The starting design, a 78-residue minibinder, laid its β-sheet against a helix and a neighbouring strand of a bacterial putative pterin-4-alpha-carbinolamine dehydratase.

Target sequence: MKRLSERAFEKLNNASKALKNNEVLEYLHQLDNWIIAKEGETSQLHKSYKFKNFIEALEFTNRIGAIAEEYNHHPAILTEWGKVEVRWWTHSVGGLHLNDFIMAEKSDGLLR

Starting binder: QDLEELIDDFENMLRSQNTFVDEDGQEWIRRSYFFPVDEDDDDDNIGLLVVDVRPDGSPALVELYIAEGDDLRVILLR

Modelled complex:
């Protein structure tokens, strides 16, 4: 299995499938402080980011939105005073795809 | 020989260890372990344990993931 940093975002098609759970754990380990959260039976990548105030949280939210539009792959975002929660998953496969891990890594990259 | 094998098994389970400082200035040591869920050779059935401990070794935060076929169990004590 290639390292996450060596993988590129993939166009989805009818053959696209959710990752096997062992692959999920291997990629999760390569991310910085992301966890898996369950919504019903659907696994989602989840990270909470803290900020000084609402303005900084909103600015980060908009940067997440920009990469979501660039890749045409969209997360759930909850923005609160001092906090942004981001969830990535791929609806068409009913769970986690490589793209979700790539977007999680890109999300962290917005703070560097 | 038996001791050598035990050391190899421990090393194979420990995937990473690193230190970090959280937002409150507390120092942590994060240890991550990958382990087989059963002794059969099914590589798809694995676990991931992440433990954050303080420098004195006391555990404080635990994430446990168990992958068995299509089932992924998540236990978080954070």
């Amino acid at each position: 299995m290639k390292r996450l940093s060596e993988r590129a975002f993939e166009k989805l098609n009818n053959a696209s499938k959710a990752l096997k759970n062992n692959e999920v754990l291997e990629y999760l380990h390569q991310l910085d402080n992301w966890i898996i959260a369950k919504e019903g039976e659907t696994s989602q990548l989840h990270k909470s980011y803290k900020f000084k105030n609402f303005i900084e949280a909103l600015e980060f939210t908009n940067r997440i939105g920009a990469i979501a539009e660039e890749y045409n792959h969209h997360p759930a975002i909850l923005t609160e005073w001092g906090k942004v929660e981001v969830r990535w998953w791929t609806h068409s496969v009913g769970g986690l795809h490589l793209n979700d891990f790539i977007m999680a890594e890109k999300s962290d990259g917005l703070l560097r | 020989q038996d001791l050598e094998e035990l050391i190899d098994d421990f090393e194979n389970m420990l995937r990473s260890q690193n230190t970090f400082v959280d937002e409150d200035g507390q120092e942590w040591i994060r240890r991550s372990y990958f382990f087989p869920v059963d002794e059969d050779d099914d590589d798809d059935n694995i676990g991931l344990l992440v433990v954050d401990v303080r420098p004195d070794g006391s555990p404080a935060l635990v994430e446990l993931y168990i992958a068995e076929g299509d089932d992924l169990r998540v236990i978080l004590l954070r």

Binder Phe34, Ile46, Leu48, Tyr65 and Leu72 gathered around Leu25 on the target helix, while Val74 lay against the target strand. The backbone of binder residues 69 to 71 hydrogen-bonded to target Asn21, and salt bridges lined the rim. All structures and binding effects here came from computation, not from measurement. Each candidate was built on the baseline, the best design up to that point.

The first candidate combined I46V, L48F and Y65L. All three original residues touched target Leu25, with Ile46 also reaching Asn22 and Tyr65 reaching Leu28 and Ile36. Binding was evaluated for the trio, which badly hurt it in the prediction. No reliable pose emerged, perhaps because so much of the packing around Leu25 changed at once.

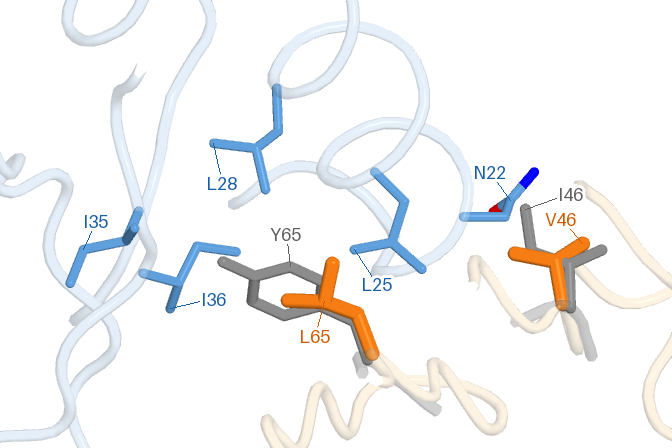
Y65L and I46V overlaid on the baseline pose near target Asn22, Leu25, Leu28 and Ile36, with old side chains gray, new ones orange and target residues blue. In every panel, a dashed line is a polar contact in that particular model; the text goes by what most predictions agree on, which may be fewer bonds.

R15P, A67D and D70R replaced an arginine paired with target Glu26 and two residues touching target Asn21. Benchmarked against the baseline, this variant ranked far lower for predicted binding. Asp67 hydrogen-bonded to Asn21 and binder Asp71 paired with target Lys38, but Pro15 and Arg70 made no lasting contact. Proline, lacking a backbone NH, may also have disturbed its strand.

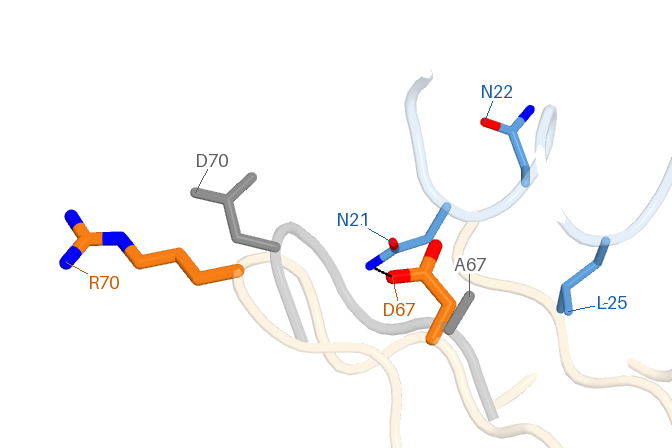
A67D and D70R beside target Asn21, Asn22 and Leu25.

Next came E23A, D44F and E63H. Glu23 and Asp44 formed salt bridges with target Lys50 and Lys20 respectively, and Glu63 grazed target Ile35. With these substitutions, predicted affinity fell. The new residues each rested on the same partners, and binder Asp24 took over the bridge to Lys50. Reduced charge pairing may have contributed, but no single cause was isolated.

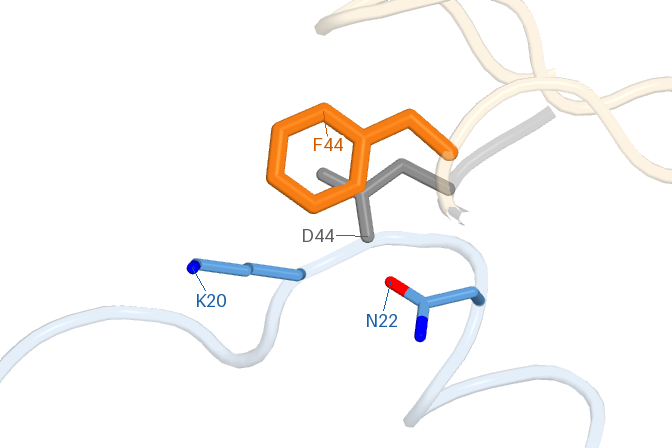
D44F beside target Lys20 and Asn22.

E23W, D44S, G69T and D71Y altered the same two acids and two residues whose backbones bonded to target Asn21. When evaluated, the set sharply weakened modelled binding. The binder found no dependable placement. Glycine permits turn shapes that threonine resists, so distortion of the loop at Asn21 was one possibility.

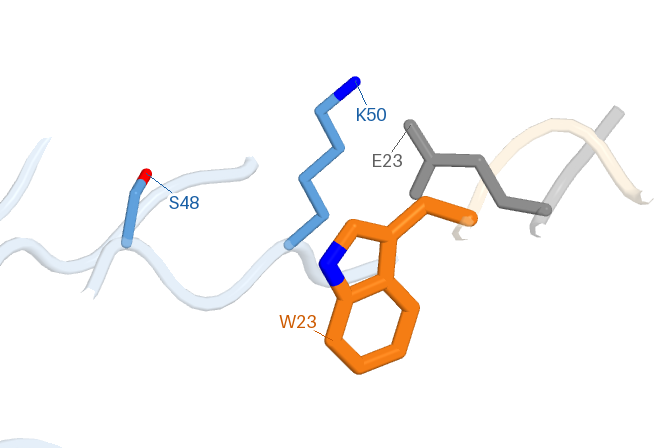
E23W overlaid on the baseline pose near target Ser48 and Lys50.

L48V, Y65W, A67T and D70H changed two residues on target Leu25 and two on target Asn21. Against the baseline, the candidate placed much lower for computed binding. Its pose was uncertain; a shorter side chain at 48 and a larger ring at 65 may have fitted the helix poorly.

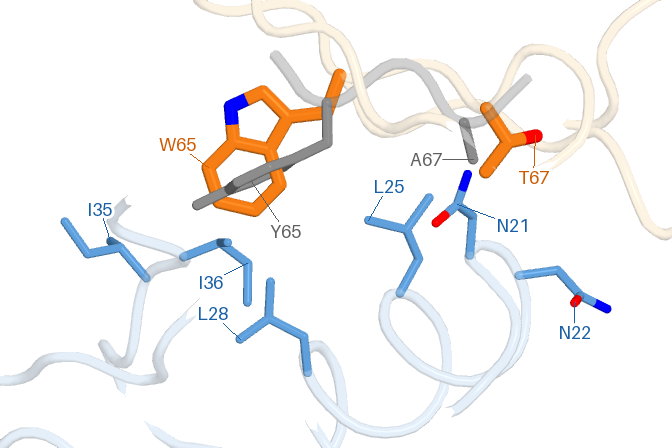
Y65W and A67T near target Asn21, Leu25, Leu28 and Ile36.

S32T, F34M, L48I and D71S followed. On the target, Ser32 brushed His29, Phe34 covered Leu25, Glu26 and His29, Leu48 met Leu25, and Asp71 bonded to Asn21. With these four, expected affinity dropped steeply. No convincing complex formed, possibly because flexible methionine could not replace the flat ring spanning the helix.

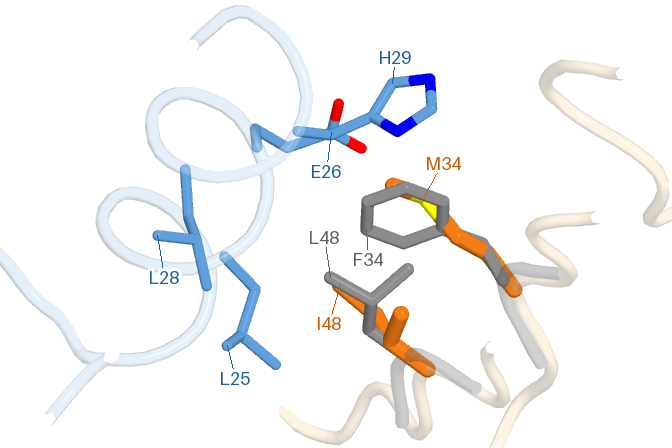
F34M and L48I overlaid on the baseline pose near target Leu25, Glu26, Leu28 and His29.

F34Q, E63K and V74R replaced that same ring, the acid near target Ile35, and the valine against target Ile36 and Lys38. Evaluation showed heavy damage to predicted binding. The model could not place the binder with confidence. Two hydrophobic contacts had become polar, and the new positive charges may have been unwelcome near Lys38.

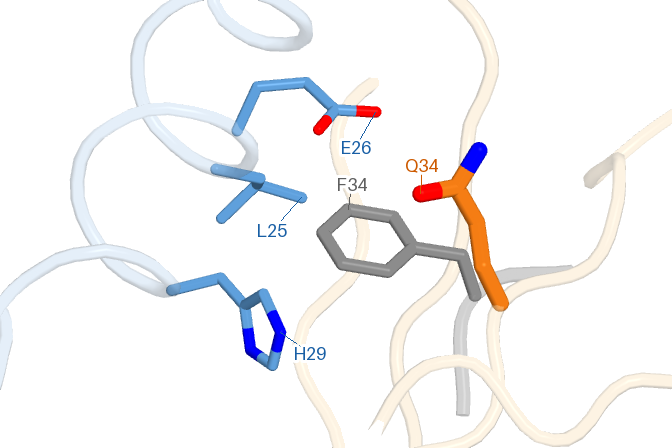
F34Q near target Leu25, Glu26 and His29.

S32F, D43P and D44N involved the serine brushing target His29 and two loop aspartates by target Asn22, with Asp44 also bridging to target Lys20. Compared with the baseline, the variant ranked higher for predicted binding, and all three substitutions were carried forward. Phe32 lay against His29, which lost touch with binder Arg15 but gained a hydrogen bond from binder Ser16. Binder Leu76 reached target Ile35, while Pro43 and Asn44 only skimmed the target. Better cover of His29 plausibly helped, and the Lys20 bridge appeared dispensable in this combination.

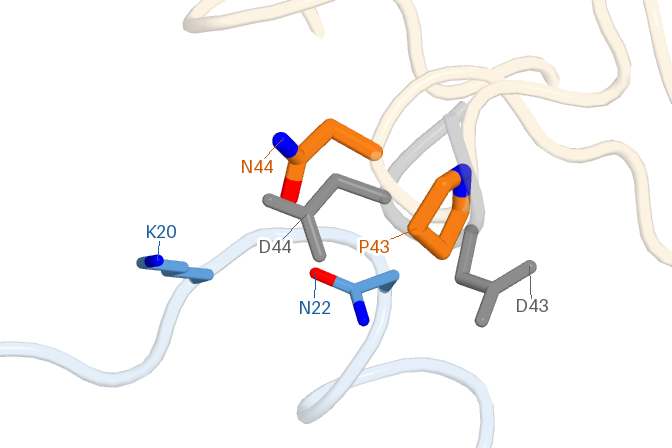
D44N and D43P beside target Lys20 and Asn22.

R30E, F32I and E63K changed an arginine hydrogen-bonded to target Asn33, the new ring on target His29, and the acid near target Ile35. With them, computed affinity fell a long way. The binder shifted, and Glu30 paired with target Arg3 instead. Ile32 still touched His29, but binder Ser16 lost its bond there and Lys63 made no stable contact. The charge reversals may have pulled the sheet out of position.

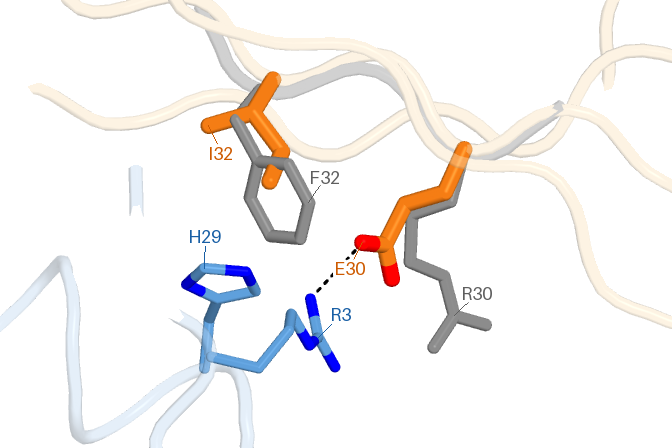
R30E and F32I near target Arg3 and His29, with the earlier binder overlaid on the new pose.

R15A, F32L, Y65L and A67P were tried together. Arg15 paired with target Glu26, Phe32 covered target His29, and Ala67 touched target Asn21. Tyr65, besides its packing, now hydrogen-bonded to the backbone of target Ile36. On evaluation, the combination greatly reduced modelled binding. No trustworthy pose remained. Leucine could not supply tyrosine's hydroxyl, and proline may have disrupted the strand at 67.

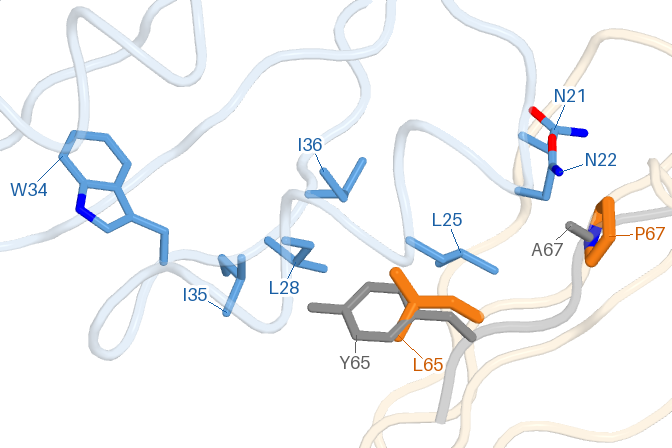
Y65L and A67P near target Asn21, Leu25, Leu28 and Ile36.

Another candidate carried I46V, D52L, V53I and D70N. Ile46 rested on target Asn22, Asp70 bonded through its backbone to target Asn21, and Asp52 and Val53 had no regular target contact. Benchmarked against the baseline, it ranked higher for computed binding and became the new baseline, with all four retained. Val46 and Asn70 preserved the old contacts, and residues 52 and 53 stayed off the target. Binder Arg30 gained packing on target Asn33 and binder Val74 on target Lys38, while binder Gly69 lost its bond to Asn21. These small changes did not clearly explain the gain, though they suggested that I46V was not the main problem in the first candidate.

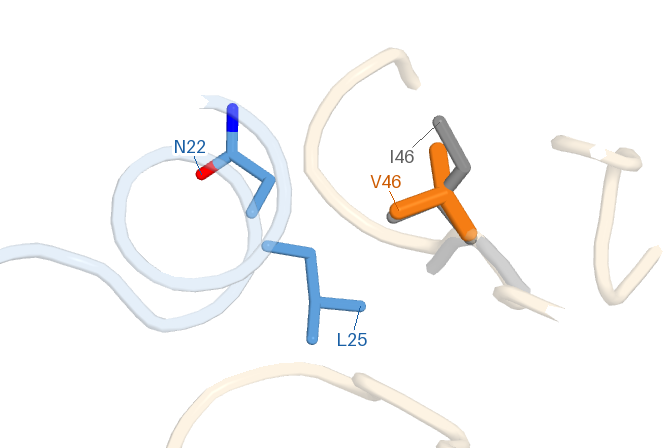
I46V beside target Asn22 and Leu25.

N18L, L61S and V74R altered two residues with no consistent target contact and the valine on target Ile36 and Lys38. With this set, predicted affinity declined sharply. Arg74 only grazed target Ile35, binder Glu63 lost its packing there, and Leu18 brushed target Arg3. A long cationic side chain probably suited the valine's site poorly, though L61S could also have weakened the binder's fold.

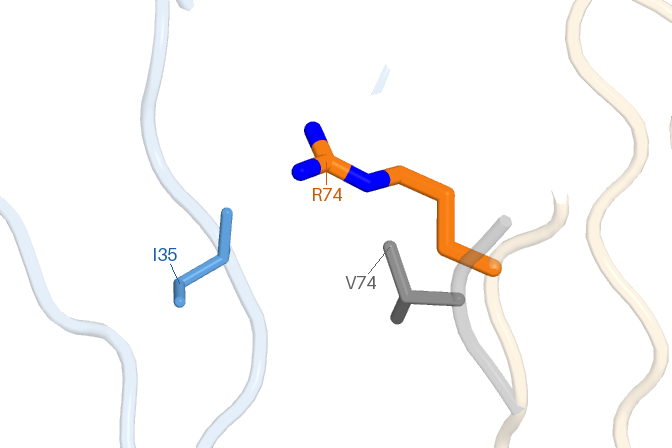
V74R near target Ile35, with the earlier binder overlaid on the new pose.

F20V, L72I and V74R came next. Phe20 was off the interface, Leu72 touched target Asn21 and Leu25 and bonded through its backbone to target Lys38, and Val74 sat as before. Binding was evaluated for the three, which were predicted to hurt it severely. Ile72 met Asn21 and target Ile36 but lost Leu25 and the backbone bond, and Arg74 found no steady partner. This edge of the sheet apparently loosened, despite new contacts from the binder loop at 43 and 44.

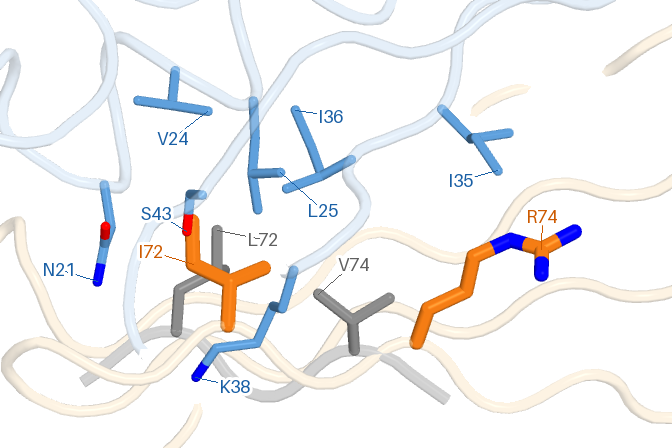
L72I and V74R near target Asn21, Leu25, Ile36 and Lys38.

Y65V, L72H, V74D and L76I changed the residues lining target Leu25, Leu28, Ile35, Ile36 and Lys38. Set against the baseline, the variant ranked far lower for expected binding. Its placement was unresolved, probably because a largely hydrophobic patch had lost bulk and gained polar groups.

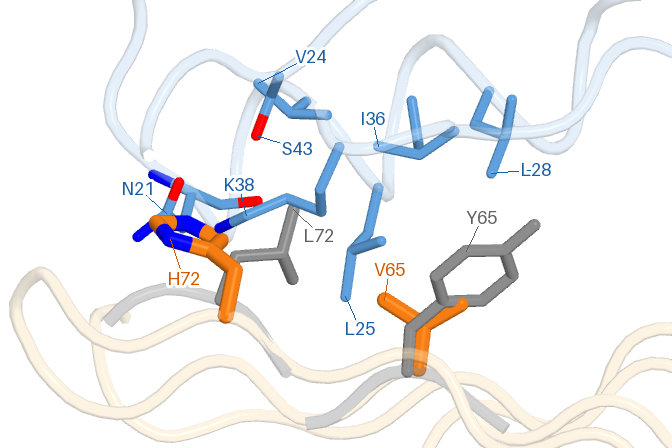
L72H and Y65V overlaid on the baseline pose near target Asn21, Leu25, Leu28, Ile36 and Lys38.

F32L, L61P, L72I and R78Q replaced the ring on target His29, the leucine on target Asn21, Leu25 and Lys38, and two residues without lasting target contact. With them, modelled affinity fell steeply. The pose moved: Leu32 still touched His29, Ile72 kept only Asn21, and binder Arg30 left target Asn33 for His29. Isoleucine's branching near the backbone may have spoiled the fit, as might proline within a strand.

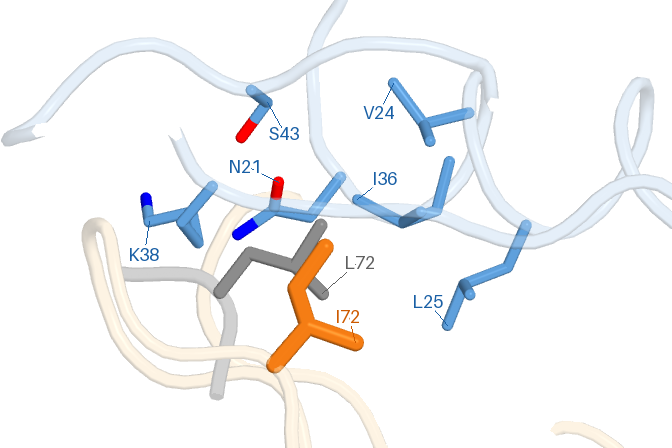
L72I near target Asn21, Leu25, Ile36 and Lys38.

F34M, E63K and L72I changed the ring across the target helix, the glutamate on target Ile35, and that same leucine. When evaluated, they greatly weakened predicted binding. In a shifted pose, Met34 touched target Asn22 and Glu26, Ile72 touched only target Ile36, and Lys63 had no regular partner. Both Met34 and Ile72 had left target Leu25, a likely source of the loss.

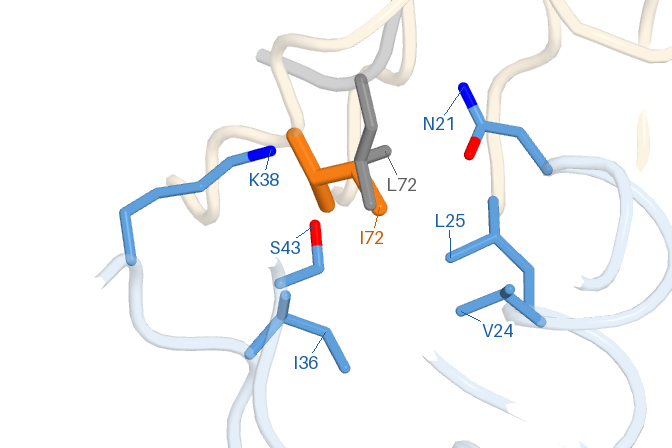
L72I with target Asn21, Val24, Leu25, Ile36 and Lys38.

The best design overall carried S32F, D43P, D44N, I46V, D52L, V53I and D70N. It outranked the start for predicted binding, and its interface was modelled with confidence.

Final binder: QDLEELIDDFENMLRSQNTFVDEDGQEWIRRFYFFPVDEDDDPNNVGLLVVLIRPDGSPALVELYIAEGNDLRVILLR

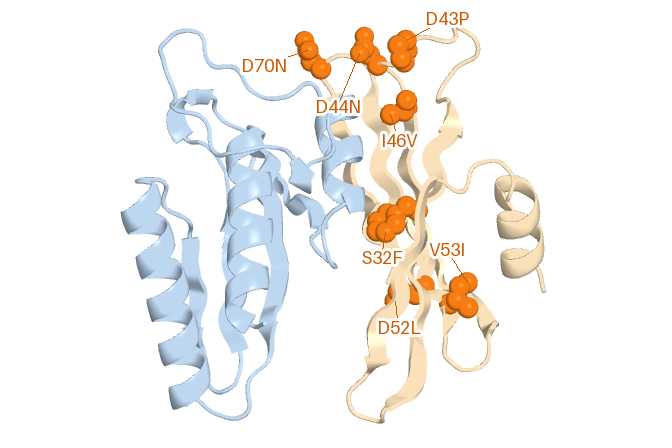
The final complex, with the target pale blue, the binder pale orange and side chains differing from the start as orange spheres.

Because substitutions always came in groups, individual preferences remained inferences. The predictions favored a hydrophobic cluster on target Leu25, made of binder Phe34, Leu48, Tyr65 and Leu72, with the tyrosine also hydrogen-bonding to the backbone of target Ile36. They favored an aromatic ring at binder position 32 against target His29, and aliphatic Val74 and Leu76 along the target strand. Around target Asn21 and Asn22, they favored small side chains at binder positions 46 and 67 and backbone bonds from 70 and 71. At the rim, binder Arg15, Ser16 and Arg30 supplied polar partners for target Glu26, His29 and Asn33, while the loop at 43 and 44 accepted neutral residues.

The predictions disfavored every candidate that replaced binder Phe34, Leu48, Tyr65 or Leu72, even conservatively, as well as those with a charge at 74, lysine at 63 or a new proline within a strand.